The target was the bacterial cell division ATP-binding protein FtsE.

Target sequence: MLALENIKKSYKGQEVLINASISIAEKEMVSIMGRSGAGKSTLLNIMAGLIKPDSGRALFNGNDLTAIDEESLAAFRLKHIGIVFQDFKLIPSLSLSDNILLGIYPRKDIKDSDKTSRVNELAERVGLKHKLKEKVDNLSGGEKQRVAIARSLVNRPVIVLADEPTGNLDSATSDSIMALFRELHQTMLTSFIIVTHDKDIAQKTDKTYVLQKGEIRS

Starting minibinder sequence: MSRRERFDRLYEAIWERLMAFLDESDDEPAGERGIYAAMKKLKAGDPELARKLQEAYEEALRALLEGDLERAEEIVERADRALEEALRR

Computed backbone of the complex, before any changes:
């Protein structure tokens, strides 16, 4: 489904990824472990099509994402990629439902009533349907992350990339969020890739890769 | 440029700016995308202006969600000019 082949990326002469390769199949739930500064965010951004590698290829179902123009890459991200951020990145002045809607809003091939139905469905799946109209500023960290997870899934992406999704949460809330990821993974066709430095979080996924010294090992 | 193309470009621009304004990461060893670095610098050097710009982009997003493409475009154009001036050396 998604593969990175021999990815290299440097910034101002500092090598961040030297030779990174990884292959993610459909409906996998995997983690990528690495220390702070190991290049986890750079790797995730390349997987998401947000930045280009210096060399190597990013393939989606055999199609080279590194060979297409920016407009086509943006369309790919919109359709196939969901992202969950450590710091949530919810829009403070929007309601819970409107924050979820942002994940599907640009789709012109989907009717507004269908977008609304999906937002409500995802809000229910994450246990927040009773708070649809609440401003996100009033939510706990765990509730904010549940909204972010719903936003990442509302467009039914093929892949969700989660960047340290429990890093700002206490242990009990972190376990709850990981249980939610597992539940959603079991009921959806989406692959989940969780980038983390926390071994306890990585152990809750089916397979763990390690990013170290610019390379990925299983 | 068609109304759909104007919408798509505007939504992408608003989204990119808001994601950069909301970014709270403090990990600096790896490189960052250019707009994220610029926003981090702006937030450190002029946090009041950064907050006002974030509010403007949020207002533009609300206008877009209400279907008012023209109002959203006006807000973004004004906010982009202010942002560009703030980042100029």
């Amino acid at each position: 489904m998604l593969a990175l082949e021999n990815i290299k990326k440097s910034y101002k002469g500092q090598e961040v990824l030297i030779n990174a390769s990884i292959s993610i199949a459909e409906k996998e739930m995997v983690s990528i472990m690495g220390r702070s500064g190991a290049g986890k965010s750079t790797l995730l951004n390349i997987m998401a099509g947000l930045i280009k590698p210096d060399s190597g290829r990013a393939l989606f179902n055999g199609n080279d994402l590194t060979a297409i123009d920016e407009e086509s890459l943006a369309a790919f991200r919109l359709k196939h990629i969901g992202i969950v951020f450590q710091d949530f990145k919810l829009i403070p002045s929007l309601s819970l439902s409107d924050n979820i809607l942002l994940g599907i809003y640009p789709r012109k091939d989907i009717k507004d009533s269908d977008k609304t139905s999906r937002v409500n469905e995802l809000a229910e799946r994450v246990g927040l349907k009773h708070k649809l109209k609440e401003k996100v500023d009033n939510l706990s960290g765990g509730e904010k992350q549940r909204v972010a997870i719903a936003r990442s899934l509302v467009n039914r992406p093929v892949i969700v990339l989660a960047d340290e999704p429990t890093g700002n949460l206490d242990s009990a809330t972190s376990d709850s969020i990981m249980a939610l990821f597992r539940e959603l993974h079991q009921t959806m066709l989406t692959s989940f890739i969780i980038v983390t430095h926390d071994k306890d979080i990585a152990q809750k996924t089916d397979k763990t890769y390690v990013l170290q010294k610019g390379e990925i090992r299983s | 440029m068609s109304r759909r193309e104007r919408f798509d470009r505007l939504y992408e621009a608003i989204w990119e700016r808001l994601m950069a304004f909301l970014d709270e990461s403090d990990d600096e060893p790896a490189g960052e995308r250019g707009i994220y670095a610029a926003m981090k610098k702006l937030k450190a050097g002029d946090p009041e202006l950064a907050r006002k710009l974030q509010e403007a982009y949020e207002e533009a997003l609300r206008a877009l969600l209400e279907g008012d493409l023209e109002r959203a475009e006006e807000i973004v154009e004004r906010a982009d000019r202010a942002l560009e001036e703030a980042l100029r050396r």

None of these binders was made or assayed, so all structures and outcomes were computed rather than measured.

Round 1 changed the binder from A to E at position 30 and from R to K at position 62, a pair expected to enhance affinity. On helix 3, R62 had hydrogen-bonded to target S93 and rested against target L94. The lysine bonded to the backbone of S93 and packed against both, so its shorter side chain may have fitted more snugly. Loop position 30 only grazed the target before and after. Neither edit could be credited alone, and both entered the template, the design on which further edits were made.

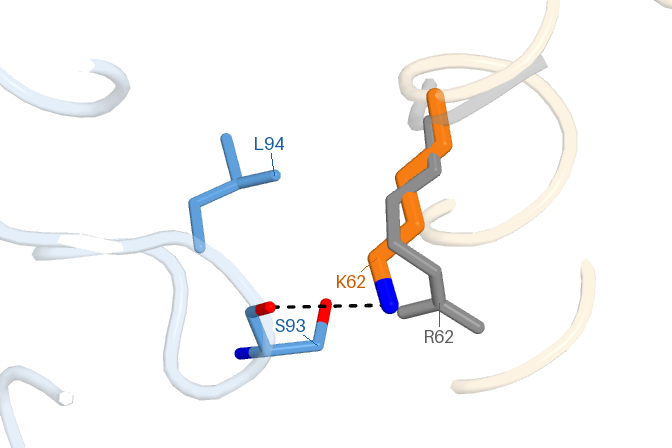
R to K at position 62 beside target S93 and L94, with the old side chain gray, the new one orange and target residues blue. Dashes in these pictures mark polar contacts in a single prediction; the description keeps to bonds found in a majority of the models.

Round 2 tried M to L at position 19 and K to T at position 62, and ranked far lower than the template. M19, on helix 1, had lain against target F85 and K89, while K62 had reached target S93 and L94. Shorter, branched side chains might have missed these partners, but the variant could not be placed reliably. The template was kept.

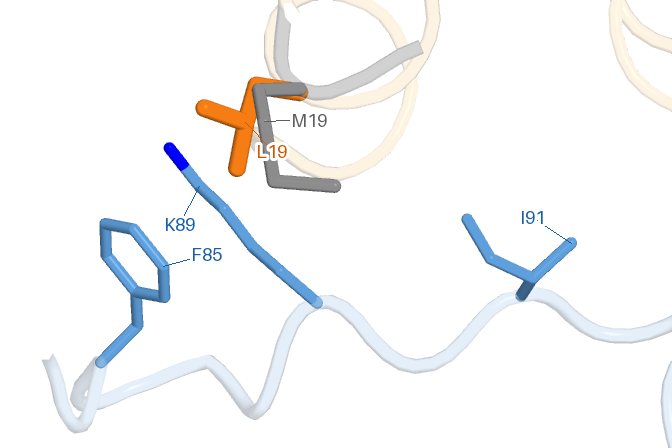
M to L at position 19 near target F85, K89 and I91, with the variant overlaid on the template's pose.

In round 3, E to R at position 12 and D to E at position 23 were predicted to be very damaging. Binder E12 had formed a salt bridge with target R77, whereas the arginine lay against target A74, plausibly repelled by its former partner. Position 23 kept its salt bridge to target K89 but stopped packing against it, and binder M19 lost touch with target F85. Both edits were dropped.

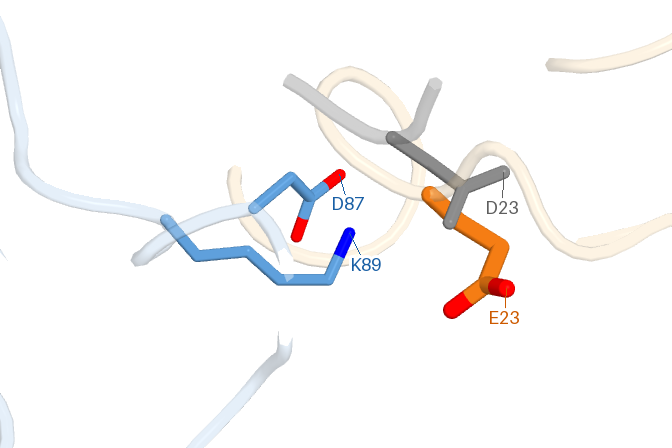
D to E at position 23, with target D87 and K89.

Round 4 paired M to D at position 19 with D to Q at position 27 and was expected to reduce affinity sharply. The new aspartate formed a salt bridge with target K89 but gave up methionine's packing on target F85 and K89, suggesting that charge was a poor substitute for nonpolar surface here. Binder W15 also lost target R151, and K62 its bond to the target S93 backbone. Position 27 made no lasting contact either way. The template stood.

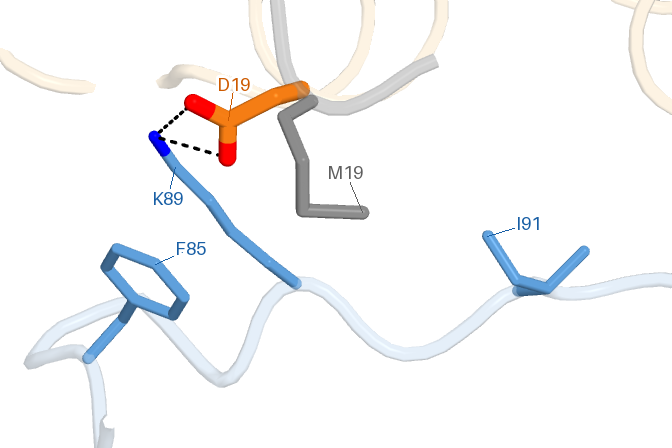
M to D at position 19, with target F85, K89 and I91.

Round 5, with W to R at position 15 and L to M at position 18, ranked far lower and was discarded. On helix 1, W15 had packed against target L102 and R151, and L18 against target I91. The variant's placement was uncertain, though replacing a broad aromatic ring with a positive charge beside a target arginine was a plausible liability.

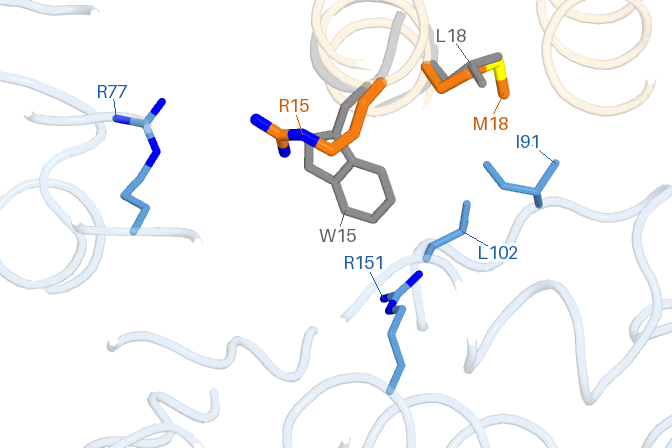
W to R at position 15 and L to M at position 18, among target R77, I91, L102 and R151.

Round 6 introduced E to A at position 30 and E to V at position 32, which were expected to reduce affinity. Binder E32 had made a salt bridge from the loop to target K9, while valine merely brushed target Y11. Position 30 lost its faint contact with that tyrosine. The missing charge pair may have explained the decline, and neither edit was retained.

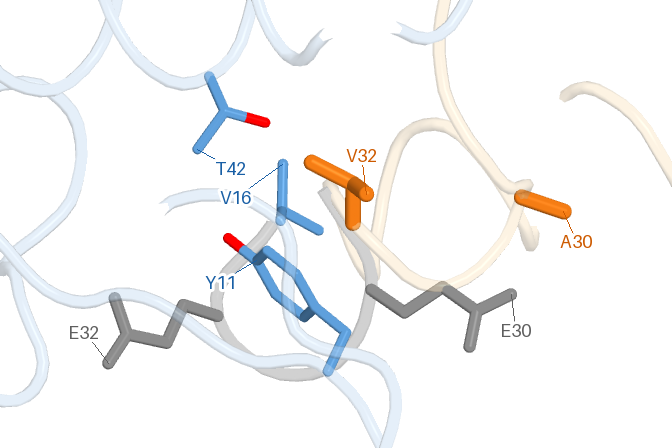
E to V at position 32 and E to A at position 30 near target Y11, V16 and T42, with the old binder overlaid on the new pose.

In round 7, Y to V at position 36 came with L to P at position 65. The combination was predicted to be severely damaging and was set aside. Y36, on helix 2, had only skimmed target K89, but L65 had nestled against target L94, L102 and Y105. No dependable binding mode emerged. Proline lacks a backbone amide hydrogen and may have distorted helix 3 where it met this hydrophobic patch.

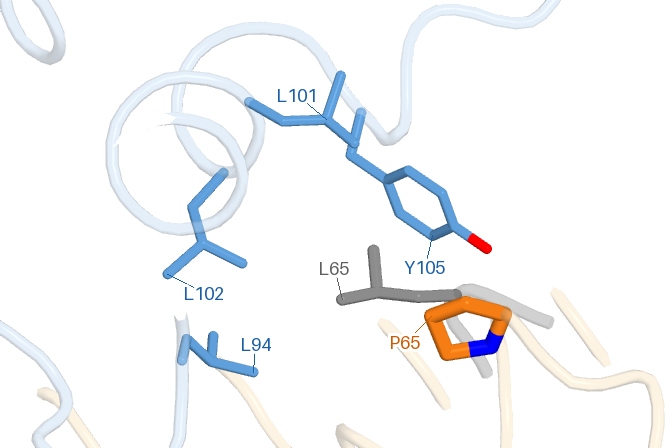
L to P at position 65, with target L94, L101, L102 and Y105.

Round 8 made the edits D to R at position 23 and E to D at position 24, and ranked far lower. In the template, which was kept, D23 paired with target K89, and E24 packed against target D87 and bonded to it through the binder backbone. Arginine could have repelled K89, but the modelled complex was too uncertain to confirm this.

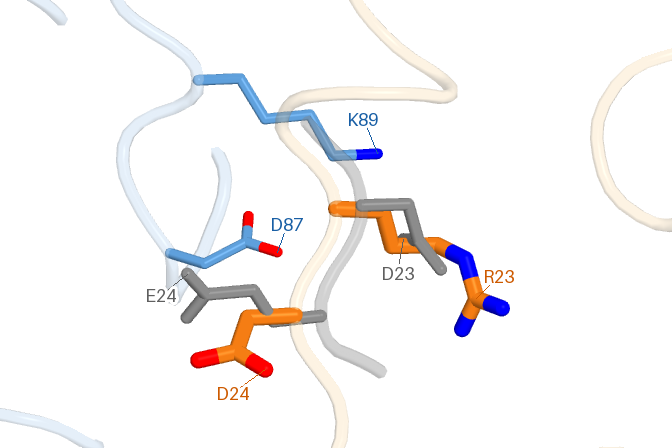
D to R at position 23 and E to D at position 24 near target D87 and K89, with the variant overlaid on the template's pose.

For round 9, L to Y at position 61 and L to M at position 65 were expected to reduce affinity greatly. L61 had touched target I91 and L102, and L65 had continued that nonpolar stripe one helical turn along. A bulky, polar-tipped tyrosine and a flexible methionine may have matched it poorly, although their contacts could not be established. Both leucines stayed.

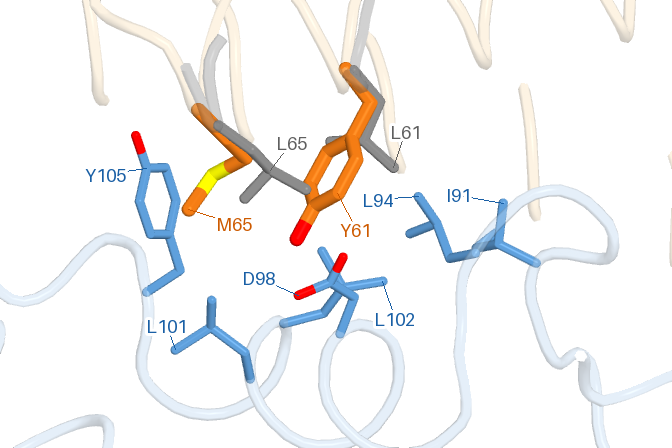
L to M at position 65 and L to Y at position 61, overlaid on the template's pose near target I91, L94, L102 and Y105.

Round 10 combined E to L at position 32 with R to V at position 33, and was predicted to be highly damaging. The salt bridge to target K9 vanished, and where R33 had packed against target L50 and I51, valine scarcely reached I51. Binder K62 also lost its bond to the target S93 backbone. The loop seemed to benefit from its long, charged side chains, which the template retained.

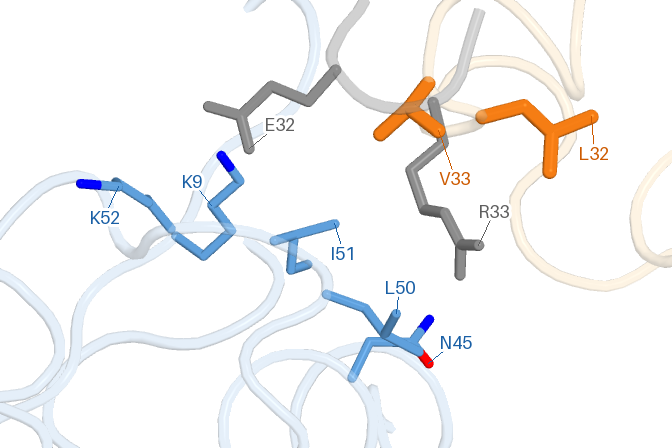
R to V at position 33 and E to L at position 32, with target K9, L50 and I51.

Round 11 brought L to F at position 22 and E to L at position 58. It ranked far lower and was not carried forward. L22 had sat against target K89 and P92, while E58 had packed against target I91 and hydrogen-bonded to both the backbone and side chain of target S93. A leucine side chain cannot make those bonds, a possible reason why the variant found no convincing position on the target.

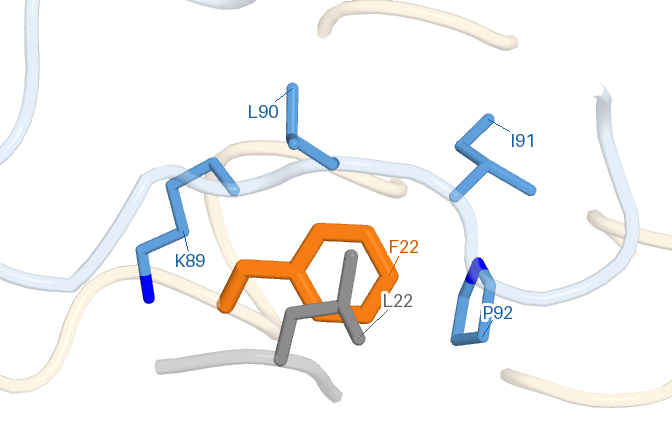
L to F at position 22, with target K89, L90, I91 and P92.

In round 12, E to S at position 30 and L to F at position 65 were expected to reduce affinity steeply. Serine grazed target Y11 as glutamate had. Phenylalanine kept leucine's partners and added target D98 and L101, yet binder F7 lost target K108 and binder L61 lost target I91. The larger ring may have gained local contact at the expense of the wider fit. The template was unchanged.

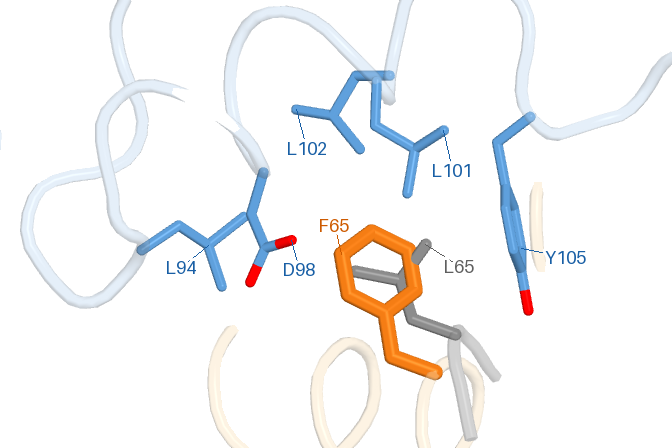
L to F at position 65, with target L94, D98, L101, L102 and Y105.

Round 13, with Y to F at position 36 and L to Y at position 64, ranked lower. Position 64 kept its backbone hydrogen bond to target Y105 and gained packing against it, while position 36 lost only a glancing contact with target K89. These contacts did not readily explain the result. Neither edit was kept.

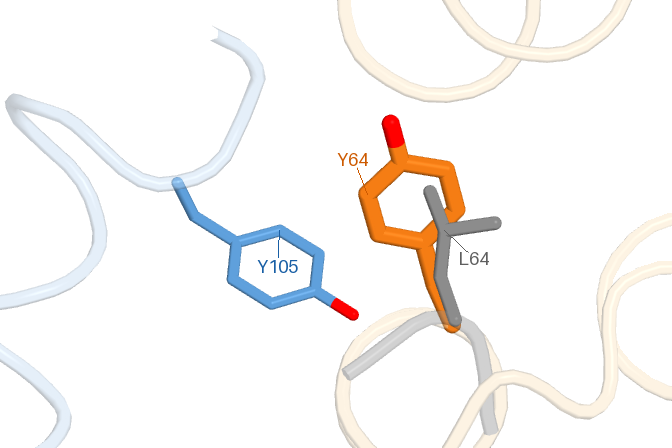
L to Y at position 64, beside target Y105.

Round 14 applied R to E at position 4 and E to R at position 28, which together were predicted to be advantageous. Position 4 still packed against target K108, and binder D8 gained a salt bridge to that lysine, perhaps helped by the more negative start of helix 1. R28 approached the like-charged target K89, where E28 had made no stable contact, hardly an obvious benefit. However, binder P29 gained packing on target V16 as binder R33 left target I51, suggesting a shifted loop. The edits' contributions could not be separated, and both joined the template.

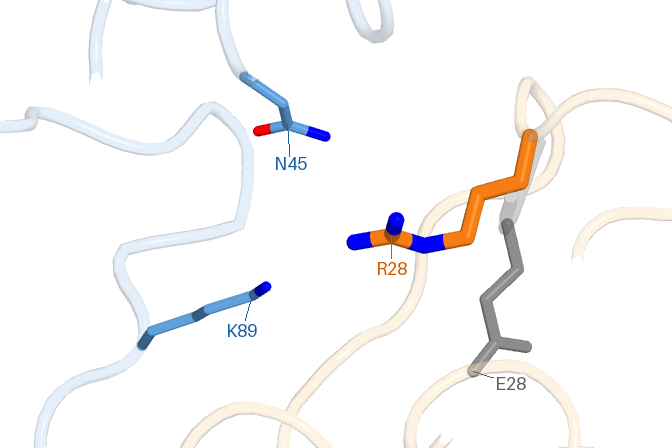
E to R at position 28, with target N45 and K89.

In round 15, D to E at position 27 and Y to E at position 36 were expected to reduce affinity relative to the new template. D27 had lightly touched target S36 and S41, and binder Y36 had skimmed target K89. Neither glutamate held a contact, and binder P29 came away from target Y11, possibly because the loop was unsettled. Both edits were rejected.

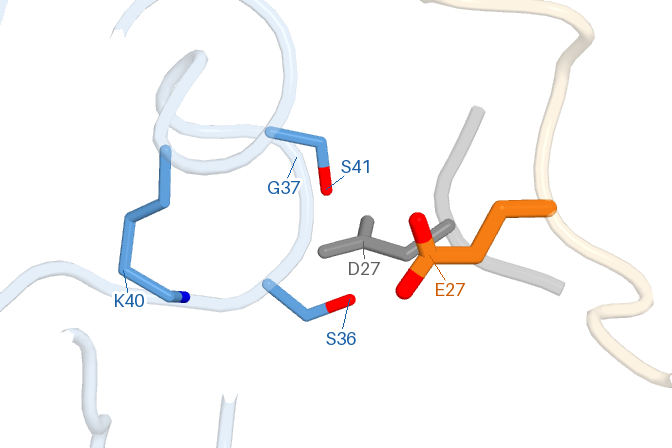
D to E at position 27, with target S36, G37, K40 and S41.

The best design overall came from round 14 and carried E4, R28, E30 and K62. It ranked far higher than the start, and its interface was predicted with confidence.

Final sequence: MSREERFDRLYEAIWERLMAFLDESDDRPEGERGIYAAMKKLKAGDPELARKLQEAYEEALKALLEGDLERAEEIVERADRALEEALRR

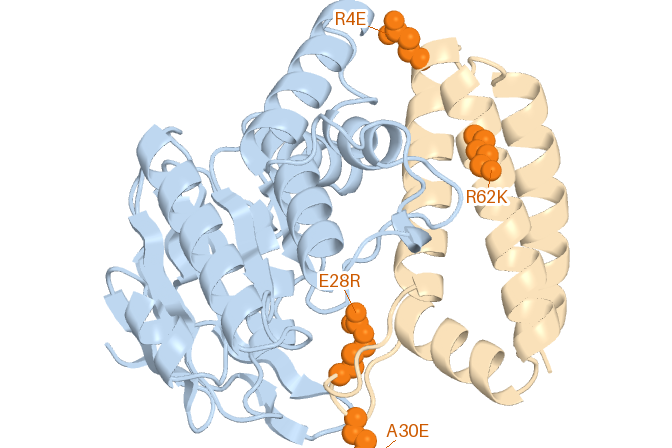
The whole final complex, with the target pale blue, the binder pale orange and side chains that differ from the start as orange spheres.

The predictions favored a binder that covered the target's nonpolar surface with helices 1 and 3. Aromatic binder residues F7, Y11 and W15 met the region around target L102, Y105 and P106, leucines 18, 22, 61 and 65 covered target I91, P92, L94 and L102, and a flexible M19 reached target F85. Polar contacts framed this core: binder E58 and K62 bonded to target S93, and acidic D8, E12 and D23 paired with target K108, R77 and K89, respectively.

The predicted gains came from edits around that core which left it intact. Because edits came in pairs, individual lessons remained tentative, but the predictions favored avoiding reversed charges at binder positions 12 and 23, charged residues at 15 and 19, aromatic rings at 22, 61 and 65, proline in helix 3, and nonpolar replacements at 32, 33 and 58.